User: The target is the putative tRNA (cytidine(34)-2'-O)-methyltransferase from Listeria innocua serovar 6a.

Target sequence: MPNHIVLYQPEIPANTGNISRTCAGTDTYLHLIRPLGFSTDDKMLKRAGLDYWDNVKLSYYDSLDEFFEKNAGGEFYYITKFGRHVYSDVDYSDPNKNYFFVFGKETTGLPDELLQANEENCLRIPMTDHIRSLNLSNTAAVLAYEALRQQSFGALLQEPNYDRKIFKD

Starting minibinder: LGPMTPRLKAFKERHPDFVERMEAAAEAKDYDAIAAIMAQMNEELADDPEFQAVQEDLIDYLGLDGY

Predicted starting complex, target first:
Amino acid sequence: MPNHIVLYQPEIPANTGNISRTCAGTDTYLHLIRPLGFSTDDKMLKRAGLDYWDNVKLSYYDSLDEFFEKNAGGEFYYITKFGRHVYSDVDYSDPNKNYFFVFGKETTGLPDELLQANEENCLRIPMTDHIRSLNLSNTAAVLAYEALRQQSFGALLQEPNYDRKIFKD
Amino acid sequence: LGPMTPRLKAFKERHPDFVERMEAAAEAKDYDAIAAIMAQMNEELADDPEFQAVQEDLIDYLGLDGY
């Protein structure tokens, strides 16, 4: 399973909830680096809309150092509006690699020193200058599906098979 | 400080202490205080649908450069 979403100290429960649903629907690993700005007990998870939490392959870490140590050999990309490389210019098509899309705090992003040390892997999603940033959960979905597009959607179901039929055979 | 949306303005009228504490922390660039106040609001205002709607508005208003 080549795709991994990493949230560094996320602060808004609804964003993490929406991202967990994306991960469940795409068989994407979710990595959470503590501290979180919210509790993950049952009541908080339900309020954040985390109905899909049990279907997510989830790992917790107490630091960036622990995360990098446990995932050594991964391909790490840092998603930031300050990046000077467009996210879709990277090749995500090798099924034997692990692609980690690392996102920062909703308030202050990733540590400056981490970004400065990894400038060639800091990726921007192009946007207009009308807003300060895109919503975190939307950006996670954009990265996940660009990687999946290059991977021909892996084992995801590409044809509908539902009781309700819109189109006749 | 950026512009305040109508719903953020209404939220500040109901919770002036939280918003004023966030304003002061942002002015001082005290990011540990910002994180602590956000965590407290998440706990105390978990059932407040107006808070859930304004979280991104608040970050934008304070001029914070997220992820």

Every verdict on binding, like every structure here, comes from prediction rather than measurement.

What does the binder mutation D60E do?

Reply: The modelled interaction stays about the same, so the starting design remains the running best. In helix 4, D60 only grazes target R132, while the longer glutamate rests against it. Elsewhere, contacts are both gained and lost, with binder D47 giving up its salt bridge to target R47.

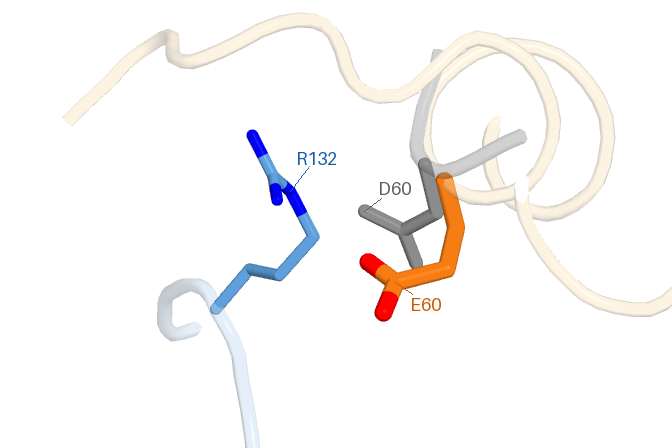
D60E beside target R132, with the old side chain in gray, the new one in orange and target residues in blue. The close-ups each come from a single predicted structure, whose polar contacts are dashed; the text counts only contacts that most of the models share.

User: What about L1M?

Reply: It is computed to be neutral and is not kept. Neither leucine nor methionine at the binder's N-terminus makes a lasting contact with the target.

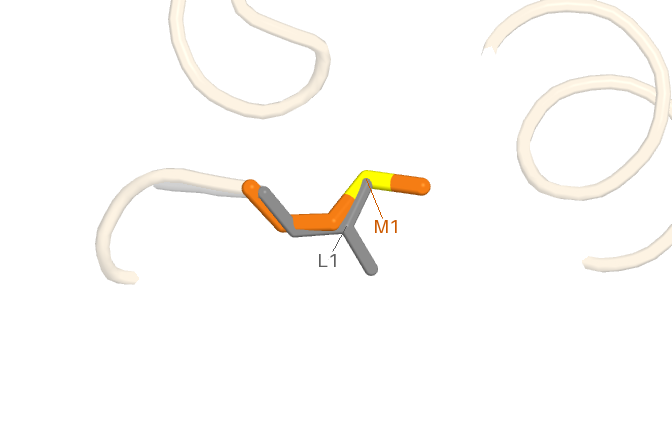
L1M, with no target residue close enough to draw.

User: How does I59N fare?

Reply: It is predicted to destabilize the complex and is dropped. I59, in helix 4, lies against target E106 and T107. The asparagine design cannot be placed reliably, so its contacts are unknown, but a smaller, polar amide probably replaces that hydrophobic packing poorly.

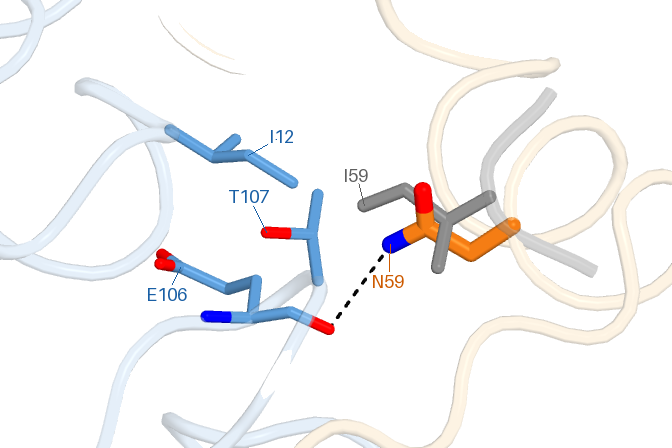
I59N with target I12, E106 and T107.

User: And A46G together with D65N?

Reply: The pair leaves predicted stability essentially unchanged, and the running best stands. In the loop after helix 3, glycine loses alanine's faint contact with target R47. In the binder's tail, D65 forms salt bridges with target K81 and R132. Neutral N65 loses these but hydrogen-bonds to K81, stays against target F82 and adds a backbone bond to target T108, which may compensate.

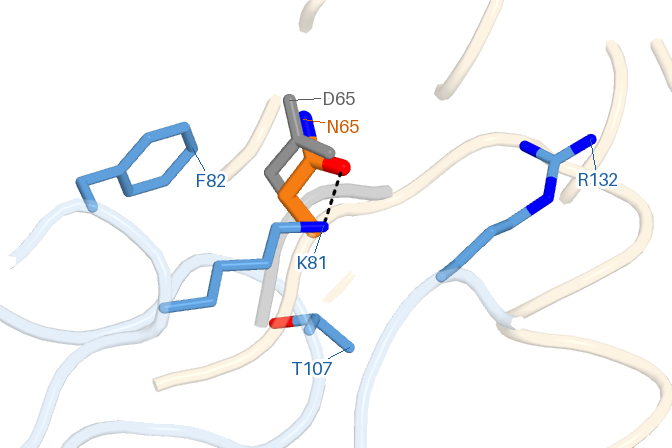
D65N with target K81, F82, T107 and R132.

User: What happens with P3Y?

Reply: The modelled interaction is about as strong as before, so proline stays. Neither residue engages the target from this N-terminal loop, although some contacts shift around binder E56 and Y67.

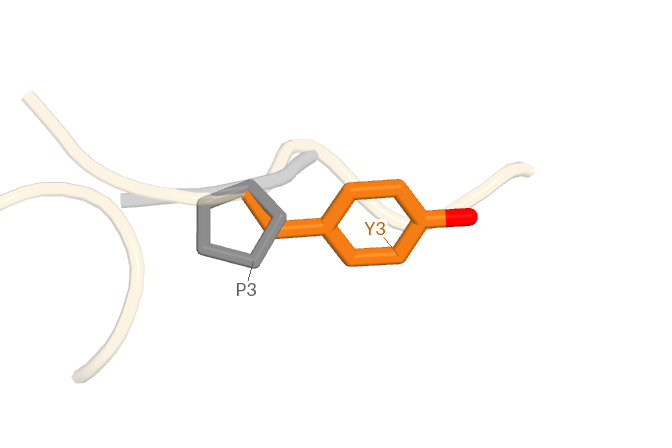
P3Y, with no target residue within drawing range.

User: What about D47E with G66N?

Reply: The modelled interaction gets weaker, and neither mutation is kept. Binder loop residue 47 switches its salt bridge from target R47 to K43. In the tail, G66 bonds backbone to backbone with target T107, whereas N66 makes such a bond with target K81, still reaches T107's backbone and presses on target T108 and G109.

Binder I59 also loses its packing against target E106 and T107. A side chain at 66 may shift the tail and the neighboring helix, though the two mutations cannot be judged separately.

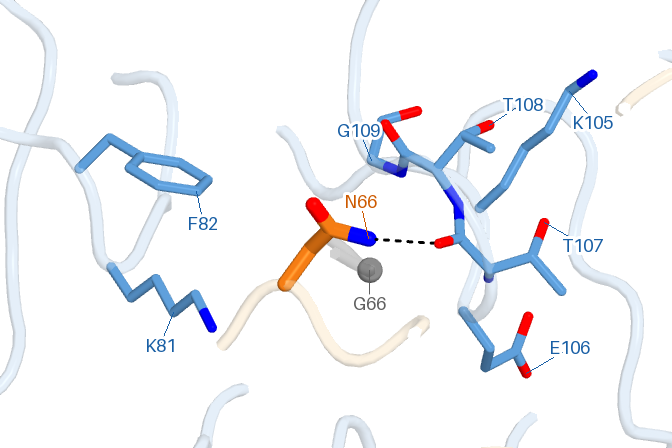
G66N with target K81, F82 and K105 through G109.

User: How do A39Q and N42I do together?

Reply: They are computed to be strongly unfavorable and are discarded. Both lie in helix 3, where A39 sits against target G37, and N42 touches target P13 and hydrogen-bonds to the backbone of target E11 and G37. No dependable arrangement emerges for the new design. Isoleucine's side chain cannot make those bonds, and glutamine may crowd a close fit, so either could be responsible.

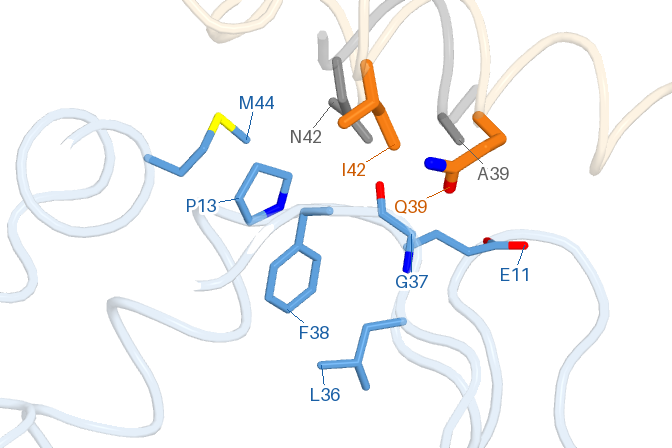
N42I and A39Q with target E11, P13, L36, G37, F38 and M44.

User: And Q40N with A46P?

Reply: This pair is predicted to destabilize the complex greatly, so the starting design stays. Q40 in helix 3 has no persistent target contact, and A46 only brushes target R47. The new design's placement is uncertain, so contacts cannot explain the loss. Proline might restrict the loop after helix 3, but this design does not isolate its effect.

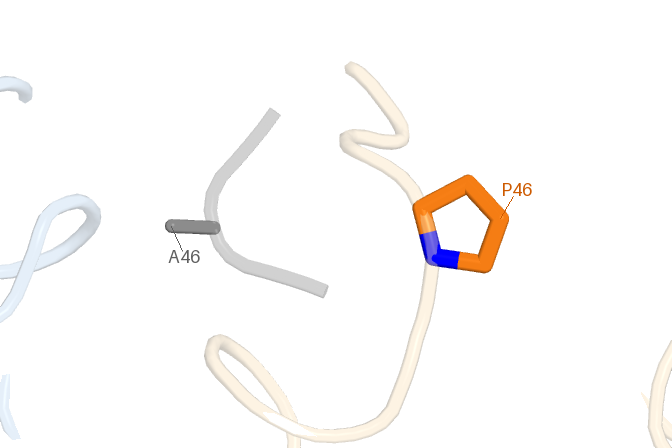
A46P, with the old binder laid onto the new pose and no target residue near enough to draw.

User: What does Y31D do?

Reply: The modelled interaction gets stronger, making this design the running best. Tyrosine and aspartate both meet target T108 from helix 3, and binder M38 now settles against target T107. The smaller side chain may let the helix sit more snugly along this target loop.

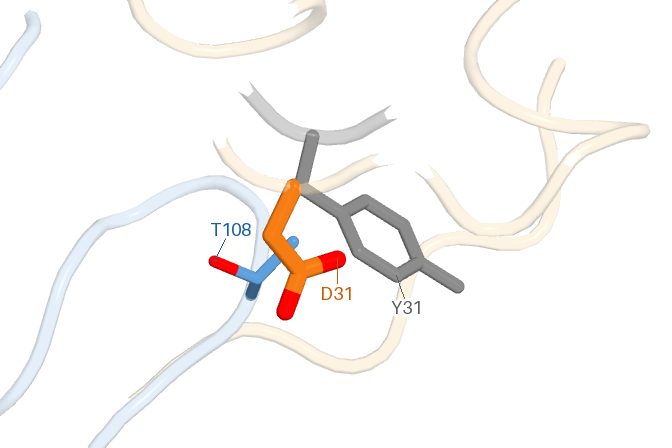
Y31D beside target T108.

User: With Y31D in place, what about G2R?

Reply: Predicted stability hardly moves, and the mutation is left out. Glycine in the N-terminal loop has no regular target partner, and arginine only skims target R132. Binder G63 meanwhile loses its backbone hydrogen bond to that residue.

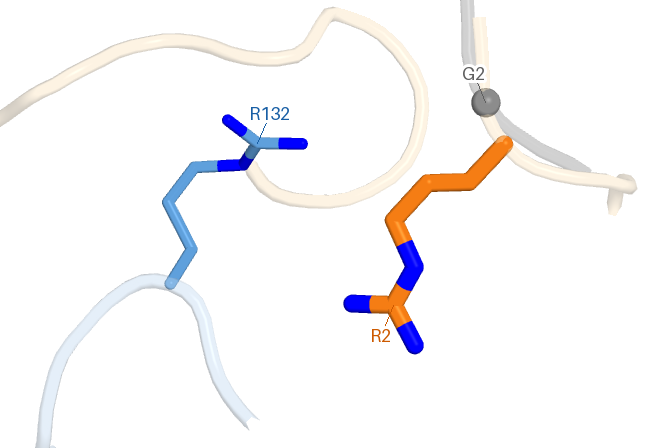
G2R with target R132.

User: And K12Y?

Reply: It is computed to make little difference, so lysine stays. Neither side chain holds a contact with the target from helix 1, which probably explains the indifference.

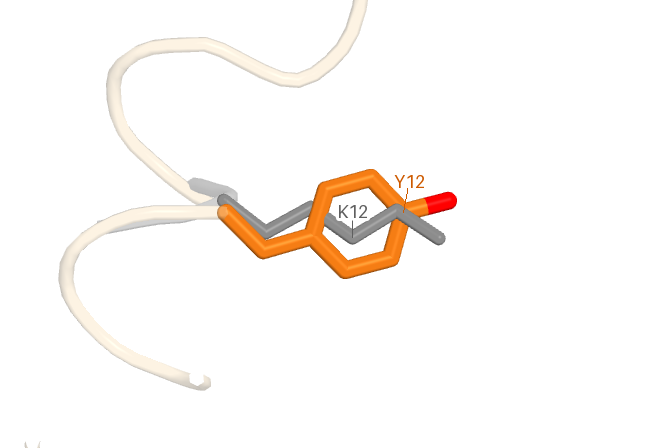
K12Y, with no target residue close enough to show.

User: What does A46G do without D65N?

Reply: It is computed to be slightly favorable and joins Y31D in the running best. Before this mutation, the backbone of A46 hydrogen-bonds to target R47, whereas G46 merely grazes target M44. The contacts do not explain the small gain, though glycine may let the loop relax.

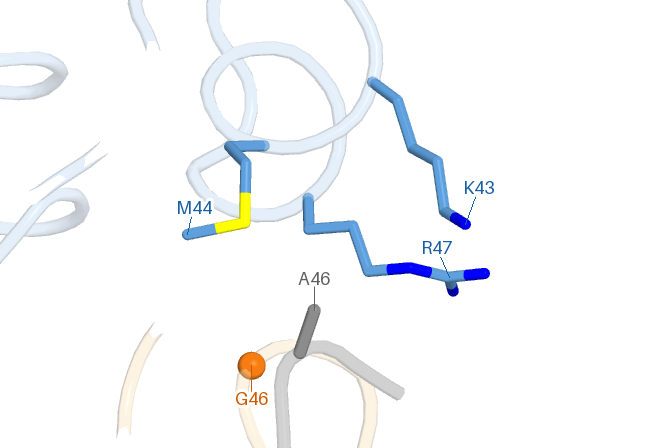
A46G with target K43, M44 and R47.

User: How about D31S?

Reply: The modelled interaction holds level, and D31 stays. Serine rests against target T108 as aspartate does. Elsewhere, binder Y67 gains packing against target L134, while binder E56 loses hydrogen bonds to target N15 and N135. The tie suggests that the advantage over tyrosine owes more to small size than to negative charge.

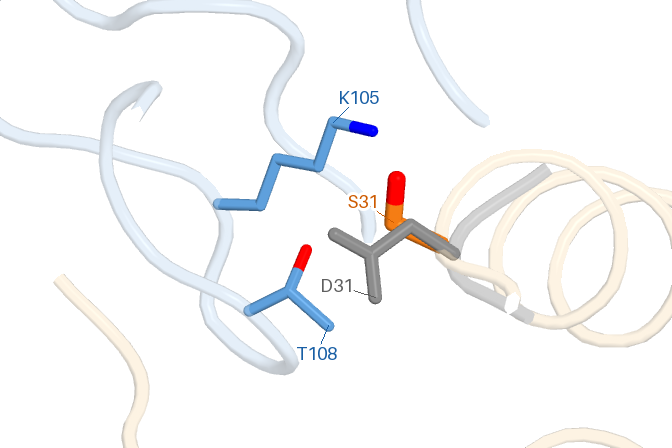
D31S with target K105 and T108.

User: What comes of K29R?

Reply: It is predicted to leave the complex about as stable and is not adopted. Lysine in this binder loop has no consistent target contact, and arginine keeps the charge while only just reaching target T108.

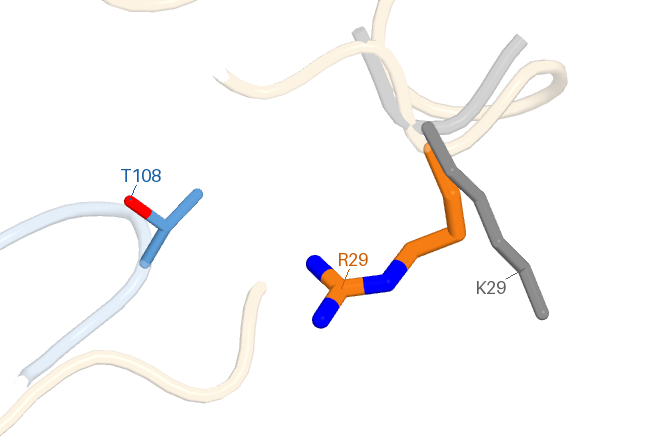
K29R beside target T108.

User: And Q40N with F51L?

Reply: Together they are predicted to stabilize the complex, and both enter the running best. Neither position 40 in helix 3 nor 51 in helix 4 holds on to the target, before or after. However, binder M38 gains packing against target E11 and I12, and binder Q52 also meets I12. The helices may be settling differently, though neither mutation can take the credit alone. Since N40 is tolerated here, proline is the likelier cause of the loss with Q40N and A46P.

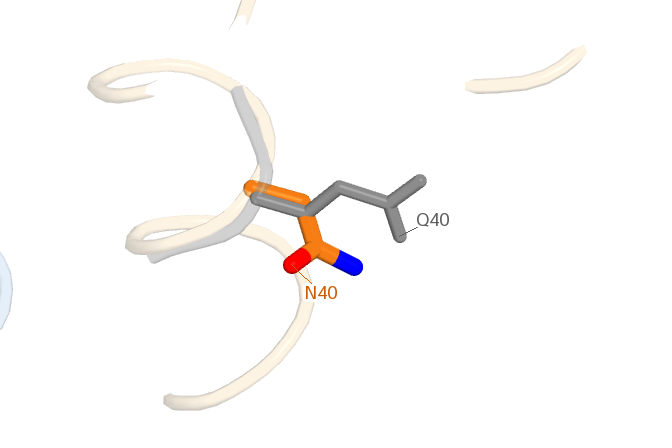
Q40N, with no target residue near enough to appear.

User: Which design is best overall?

Reply: The one carrying Y31D, Q40N, A46G and F51L. Its modelled interaction is far stronger than the starting design's, and its interface is predicted with confidence.

Its sequence is: LGPMTPRLKAFKERHPDFVERMEAAAEAKDDDAIAAIMANMNEELGDDPELQAVQEDLIDYLGLDGY

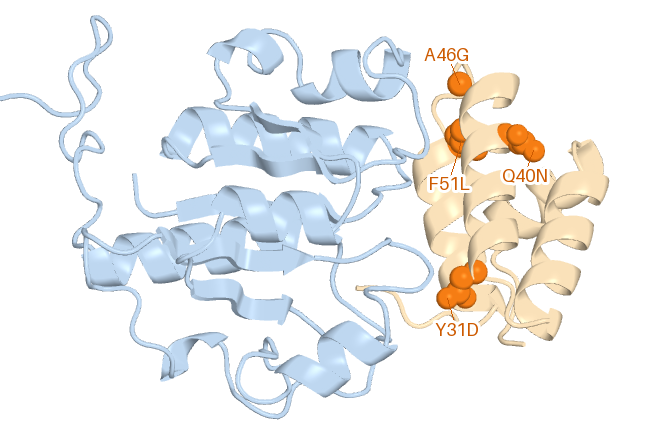
The whole final complex, with the target in pale blue, the binder in pale orange and side chains that differ from the start as orange spheres.

User: What does this target want from a binder?

Reply: The predictions favor an interface carried by helices 3 and 4 and the tail. In helix 3, they favor a small polar residue at 31 beside target T108, and retain hydrophobic I34 and M38 against target T107, compact A39 against target G37, and the N42 amide bonded to the target backbone. In helix 4, binder Q52, Q55 and E56 gather around target I12, with Q52 and E56 hydrogen-bonding to target N15, while hydrophobic I59 covers target E106 and T107.

In the tail, binder D65 pairs with target K81 and R132, although asparagine is tolerated there alongside A46G. Binder G66 bonds to the backbone of target T107, and aromatic Y67, never varied here, nestles among target F103, G104, L136 and T139.

Away from the main contacts, the predictions favor binder N40 and L51 as a pair and, slightly, glycine at 46. They argue against asparagine at 59 and, on evidence from paired mutations only, against proline at 46, A39Q with N42I, and D47E with G66N.